The binder covers a largely hydrophobic patch of strands and loops on a TfoX N-terminal domain-containing protein from the Terrabacteria group. Methionines and aromatic rings make up much of this surface, with charged and polar side chains alongside.

Target sequence: MPVKPELREQVEAAIMSRGEVTPRNMMGTTAYMVRGRMFAFWVADGLVAKLSDRARQEFLDRKLGALFQGPQGRGFGEWTRLHLEKQDDLPAVLEGAKHAYEYVRGSAEGAPRSKAKRKGRRK

Starting nanobody: EVQLVESGGGLVQPGGSLRLSCAASGRGFSEYSVGWFRQAPGKGRELVASIFSVDGIIYYPDSVEGRFTISRDNAKRMVYLQMNSLRAEDTAVYYCAAERWDNSDRKERYWGQGTQVTVSS

All structures and binding outcomes here are computed predictions, not laboratory measurements. Numbering is sequential along each chain rather than by an antibody scheme. Each variant is made from the incumbent, the best design so far.

## Variant 1

Problem: May I ask whether I57F with E99S loosens the binder's hold on the target?

Solution: Yes, the predicted hold is greatly reduced. In the incumbent, CDR2's Ile57 rests against target Met38, Phe41 and Trp79, while CDR3's Glu99 lies against target Met26 and Met27 and hydrogen-bonds to the latter's backbone. Phenylalanine may crowd the first site and serine fall short of the second, but the variant has no reliable pose to confirm either. Neither is kept.

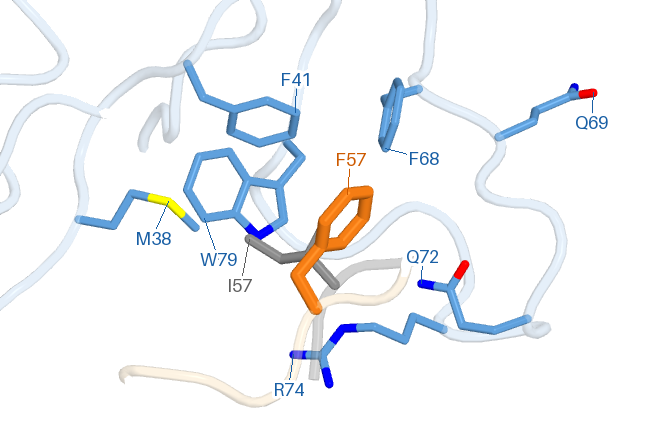
I57F near target Met38, Phe41 and Trp79, with the old side chain gray, the new one orange and target residues blue. Only one of the repeated predictions is pictured each time, with dashes for its possible hydrogen bonds; the description keeps to bonds found in a majority of the models.

## Variant 2

Problem: Does the I58T, E99F, N103H and S104A variant show enhanced affinity over the incumbent?

Solution: No, predicted affinity is sharply diminished, and the incumbent stays. Binder Ile58 only grazes the target, and Asn103 and Ser104 make no lasting contact. Although the new pose is uncertain, suspicion falls on position 99, where phenylalanine cannot supply glutamate's hydrogen bond.

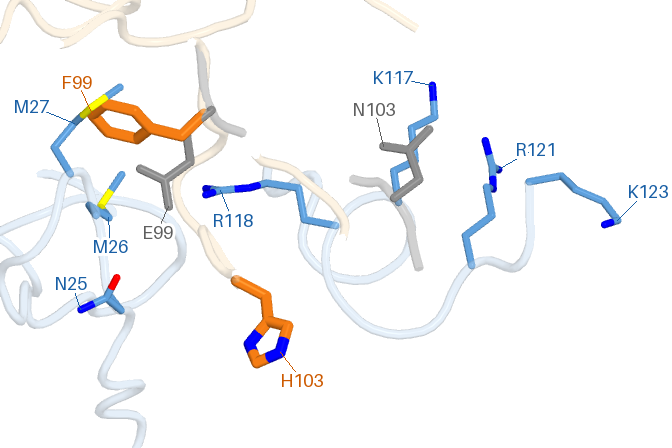
E99F and N103H overlaid on the incumbent's pose, with target Asn25, Met26, Met27 and Arg118.

## Variant 3

Problem: Could you tell me whether G35M, D55E, Y59G and W101L improve affinity?

Solution: No, modelled affinity drops steeply, and the set is discarded. Binder Tyr59 ordinarily meets target Val43 and Phe68, while Trp101 leans on target Arg24 and hydrogen-bonds to the Asn25 backbone. Removing both rings plausibly costs packing, and methionine at 35 may crowd target Met27. No dependable pose emerges.

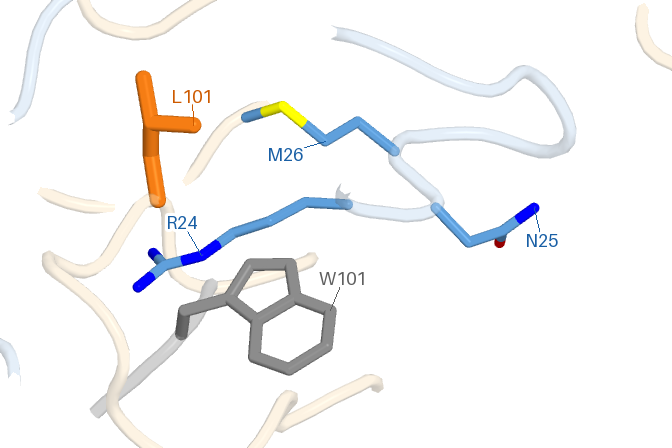
W101L overlaid on the incumbent's pose beside target Arg24, Asn25 and Met26.

## Variant 4

Problem: Does the S33K, Y59M, E99H and D102T variant bind more tightly than the incumbent?

Solution: No; predicted binding is far weaker, so nothing carries forward. Binder Ser33 and Glu99 both sit by target Met26 and Met27, where a long lysine and a histidine ring may fit poorly. The Tyr59 ring also goes, and the unresolved pose leaves the cause open.

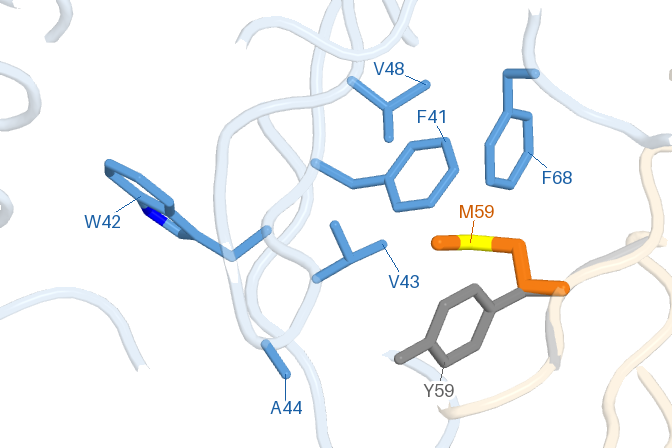
Y59M overlaid on the incumbent's pose near target Phe41, Val43 and Phe68.

## Variant 5

Problem: Are F52Y, G56R, Y59S and D102S likely to make the binder stickier?

Solution: No, it is expected to be much less sticky and is set aside. Binder Phe52 nestles among target Met27, Met38 and Phe41, where an added hydroxyl might be buried without a partner. Serine also offers less packing surface than Tyr59. Both ideas are inferences, as the variant cannot be placed reliably.

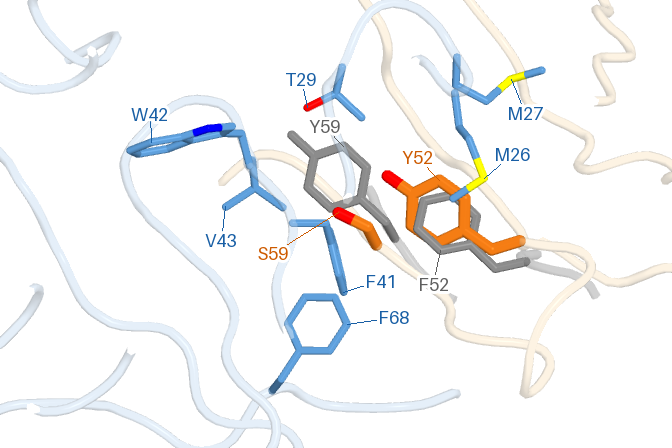
F52Y and Y59S with target Met27, Phe41, Val43 and Phe68.

## Variant 6

Problem: Do F52Y, I57L, E99P and S104M reduce how well the binder holds on?

Solution: Yes, the computed hold is much weaker, and the incumbent stands. Binder Phe52 and Ile57 share target Met38 and Phe41, so that patch faces altered shapes on both sides. Proline removes the Glu99 carboxylate and may distort CDR3, though no trustworthy pose shows this.

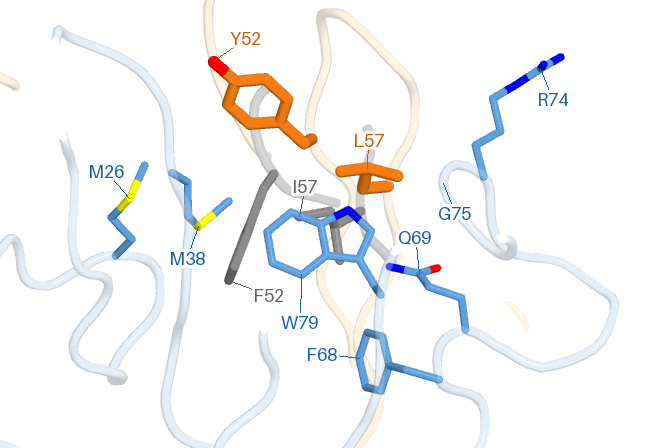
F52Y and I57L overlaid on the incumbent's pose near target Met26, Met38 and Trp79.

## Variant 7

Problem: Would you tell me whether G35L, Y59R, E99I and S104A improve affinity?

Solution: No, predicted affinity falls a long way, and none is retained. The binding geometry is unclear, but arginine would bring charge toward hydrophobic target Val43 and Phe68, and isoleucine cannot reproduce Glu99's hydrogen bond to target Met27.

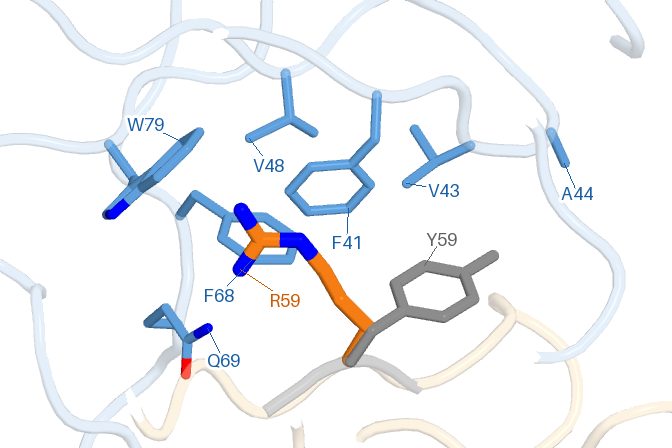
Y59R overlaid on the incumbent's pose near target Phe41, Val43 and Phe68.

## Variant 8

Problem: Does the E99D and N103P variant show enhanced affinity?

Solution: No, computed affinity is greatly diminished, and the pair is dropped. Aspartate keeps the charge of binder Glu99 but is one carbon shorter, so reach to the target Met27 backbone may matter. Alternatively, proline at the noncontacting position 103 could reshape CDR3. There is no settled pose to decide between them.

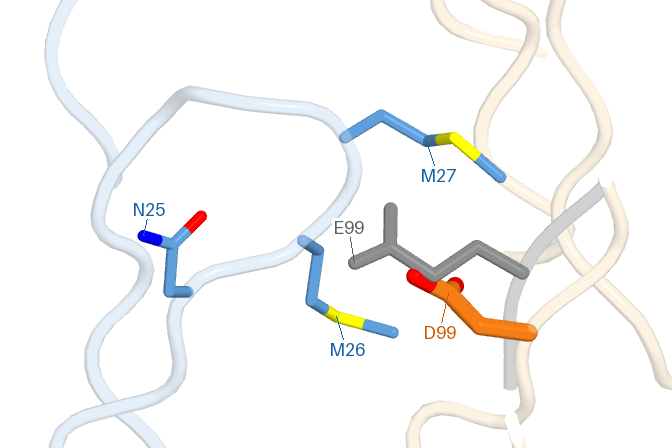
E99D beside target Asn25, Met26 and Met27.

## Variant 9

Problem: With I57V, I58M, W101Y and N103P, does the nanobody bind more tightly?

Solution: No; modelled binding is weaker, and the incumbent remains. Valine offers less surface than binder Ile57 to target Met38, Phe41 and Trp79, and tyrosine may miss Trp101's hydrogen bond to target Asn25. The variant's placement is too uncertain to check.

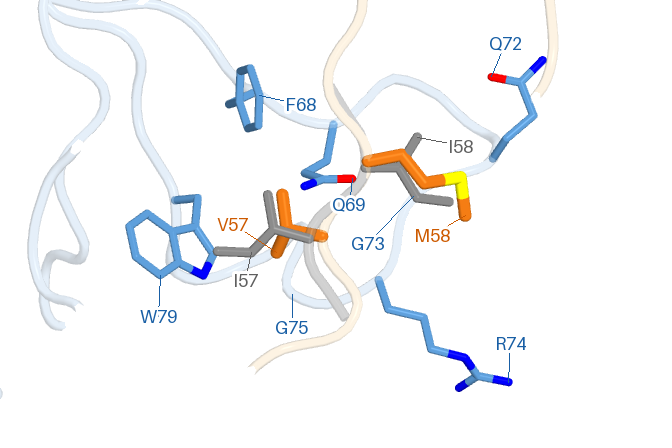
I57V and I58M overlaid on the incumbent's pose near target Phe68, Gln69 and Trp79.

## Variant 10

Problem: Is the binder likely to be stickier with G35L, F52Y, I58L and D105Y?

Solution: No, it is predicted to be far less sticky and is passed over. Tyrosine cannot keep binder Asp105's salt bridge to target Arg24, while positions 35 and 52 both grow beside target Met27. Lost charge pairing or crowding could explain why no convincing pose appears.

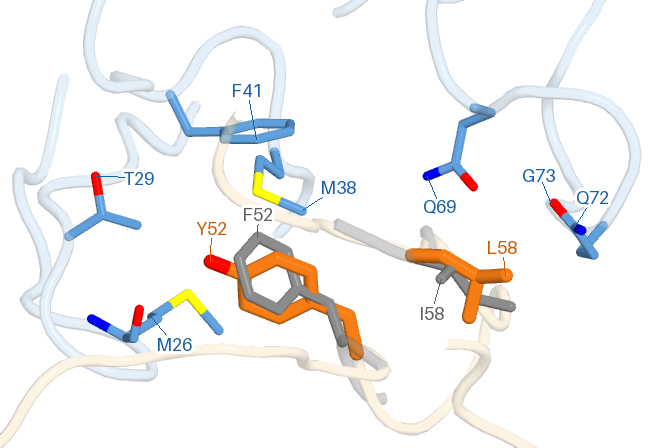
F52Y and I58L overlaid on the incumbent's pose near target Met38, Phe41 and Gln69.

## Variant 11

Problem: If I may ask, do D55P and I57L reduce the binder's hold?

Solution: Yes, the predicted hold is reduced, so the starting design remains the incumbent. Binder Asp55 brushes target Met38, Lys50 and Trp79. Proline removes its charge and constrains CDR2, while leucine branches differently from Ile57. Either might spoil the fit around target Trp79, though the new pose is undetermined.

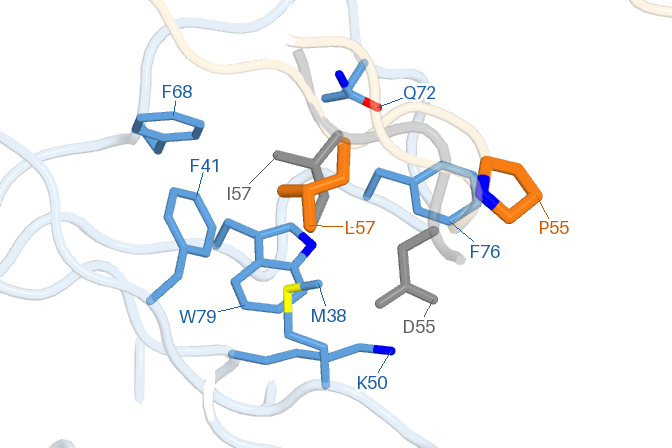
D55P and I57L with target Met38, Phe41, Lys50 and Trp79.

## Variant 12

Problem: Does the G56D and I58M variant show enhanced affinity over the incumbent?

Solution: Yes, predicted affinity is enhanced, and both substitutions carry forward. Where binder Ile58 only skims target Phe68 and Gln69, the longer, flexible Met58 settles against target Pro71 and Phe76. The new Asp56 lightly touches that phenylalanine, and binder Asp55 gains a hydrogen bond to target Trp79. Added hydrophobic packing is a plausible cause, but I58M also appears in variant 9 and cannot take sole credit.

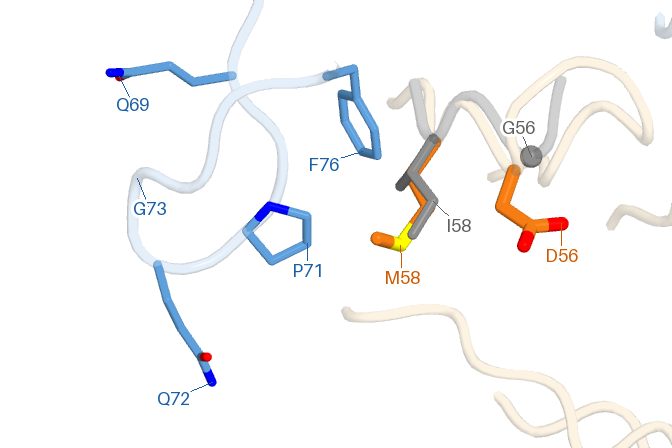
G56D and I58M with target Pro71, Gln72 and Phe76.

## Variant 13

Problem: Could you say whether A98L and W101D improve affinity?

Solution: No, modelled affinity drops, and neither is kept. Binder Leu98, like alanine, only grazes target Met27. Asp101 still meets target Arg24 and even hydrogen-bonds to the Asn25 backbone, but the pose shifts. Binder Phe52 trades target Met27 for Thr29, Val54 gains target Met33, and Asp55 loses its salt bridge to target Lys50 and hydrogen bond to Trp79. These CDR3 changes may therefore exact their cost in CDR2.

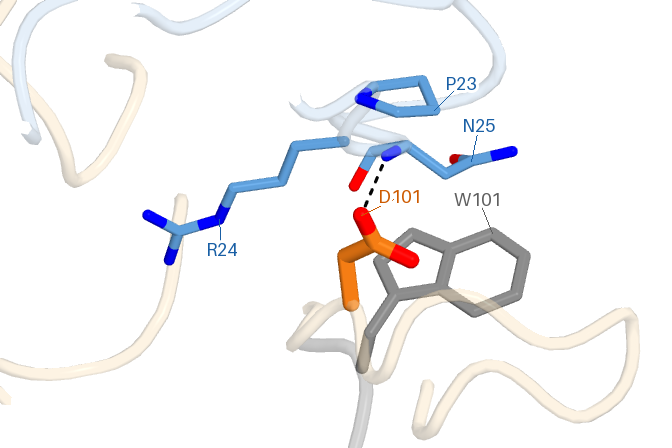
W101D near target Pro23, Arg24 and Asn25, with the incumbent overlaid on the new pose.

## Variant 14

Problem: Does the S50L and Y59T variant bind the target more tightly?

Solution: No, predicted binding is essentially unchanged, and the incumbent stays. Binder Leu50 contacts target Met27 as serine does, and position 59 moves from target Val43 to Phe41. Binder Arg109 gains contact with Met27 while Phe52 loses it, and Lys107 gives up a hydrogen bond to target Asn25. The exchanges seem to cancel, suggesting that a ring at 59 is not indispensable.

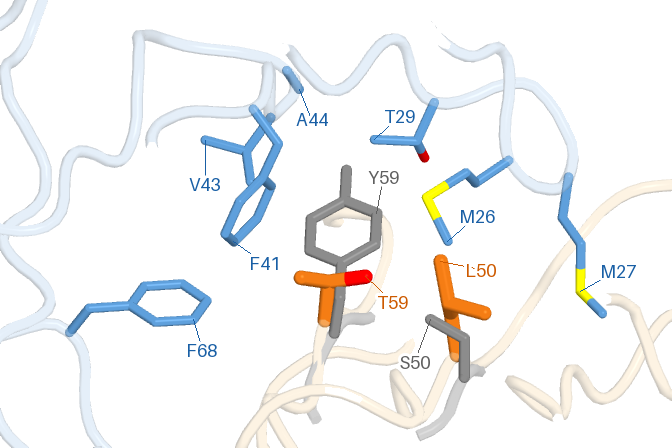
S50L and Y59T with target Met27, Phe41 and Val43.

## Variant 15

Problem: Are R27K, E31T, Y59W and E99K likely to make the binder stickier?

Solution: No, it is expected to be far less sticky and is discarded. Binder Arg27 and Glu31, in CDR1, have no persistent target contact. Likelier causes are the charge reversal at 99, beside target Met27, and tryptophan's bulk near target Val43, although no credible pose is available.

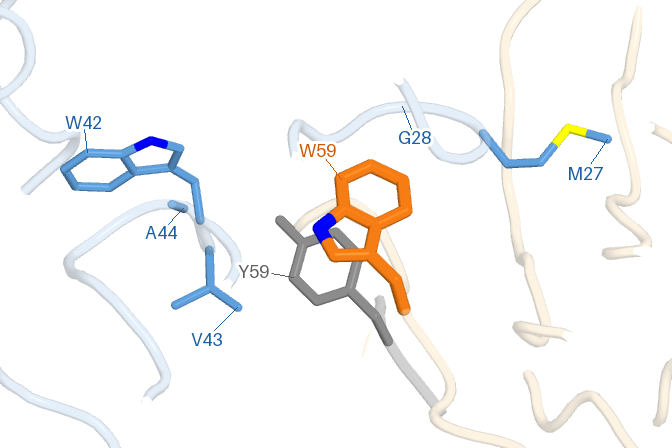
Y59W with target Met27, Gly28 and Val43.

## Variant 16

Problem: Do S33N, S53E, Y59F and K107R weaken the binder's hold?

Solution: No, the computed hold becomes firmer, making this the incumbent. Lacking tyrosine's hydroxyl, binder Phe59 lies against target Gly28 and Thr29 instead of Val43. Binder Ser50 gains a hydrogen bond to the target Met27 backbone, Phe52 moves from Met27 to Thr29, and Trp101 picks up target Met26.

Meanwhile, binder Asn33 touches Met27 less than serine does, Glu53 makes no steady contact, Arg107 keeps only the backbone hydrogen bond to target Asn25, and Asp55 loses its salt bridge to target Lys50. A closer fit along the target's Met26 to Thr29 stretch may outweigh the losses, but no substitution is isolated.

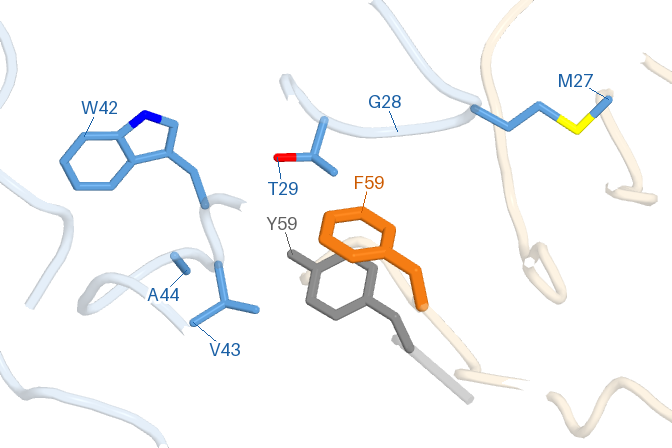
Y59F with target Gly28, Thr29 and Val43.

## Variant 17

Problem: Does the D56E and D105N variant show enhanced affinity?

Solution: Yes, predicted affinity is enhanced, and both are kept. Binder Glu56 brushes target Arg74 as well as Phe76, and neutral Asn105 replaces the salt bridge to target Arg24 with a hydrogen bond. Binder Phe52 regains target Met27, while Ile57 loses target Phe76. An amide may be cheaper to remove from water than a carboxylate, but the contacts do not clearly explain the gain.

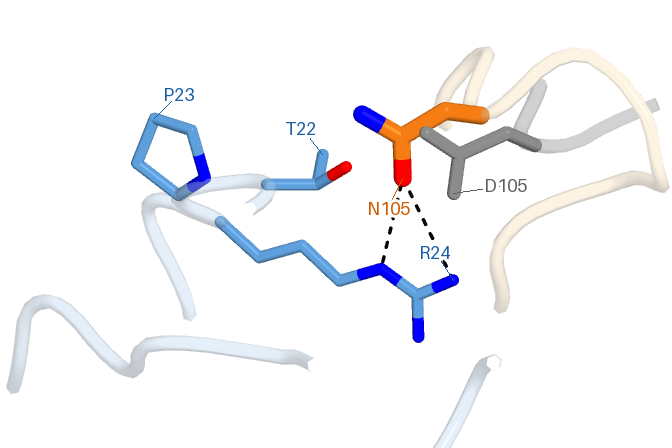
D105N beside target Thr22, Pro23 and Arg24.

## What the target wants

The best design is variant 17, which carries S33N, S53E, G56E, I58M, Y59F, D105N and K107R. It is predicted to bind far better than the start, with a confidently modelled interface.

Final sequence: EVQLVESGGGLVQPGGSLRLSCAASGRGFSEYNVGWFRQAPGKGRELVASIFEVDEIMFYPDSVEGRFTISRDNAKRMVYLQMNSLRAEDTAVYYCAAERWDNSNRRERYWGQGTQVTVSS

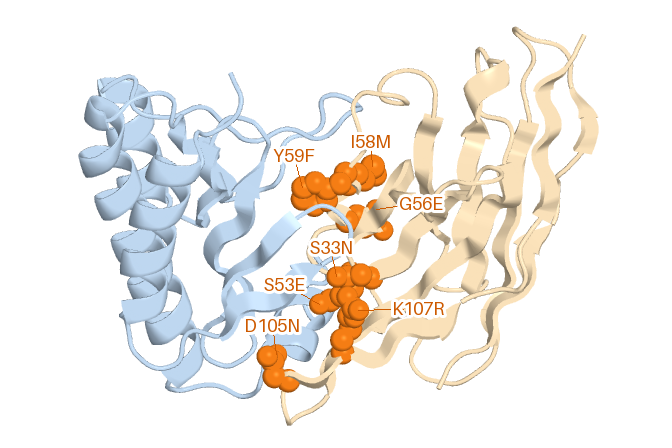
The whole final complex, with the target pale blue, the binder pale orange and side chains that differ from the start as orange spheres.

The predictions favor a binder that surrounds target Met27. Binder Phe37, Leu47 and Phe52 supply hydrophobic packing, while Ser50 and Glu99 hydrogen-bond to its backbone. Nearby, the broad ring of Trp101 covers target Arg24 to Met26, and a polar side chain at 105 engages Arg24 without needing a charge.

In CDR2, they favor hydrophobic side chains: Val54 against target Met38, Ile57 against target Phe41, Phe68 and Trp79, Met58 against target Pro71 and Gln72, and Phe59 against target Gly28, Thr29 and Phe41. Binder Asp55 adds a hydrogen bond to Trp79.

They disfavor replacing binder Glu99, Ile57 or Trp101, enlarging Gly35, or adding a hydroxyl to Phe52. Each of those changes comes only in combination with others, so these are cautions rather than individually established rules.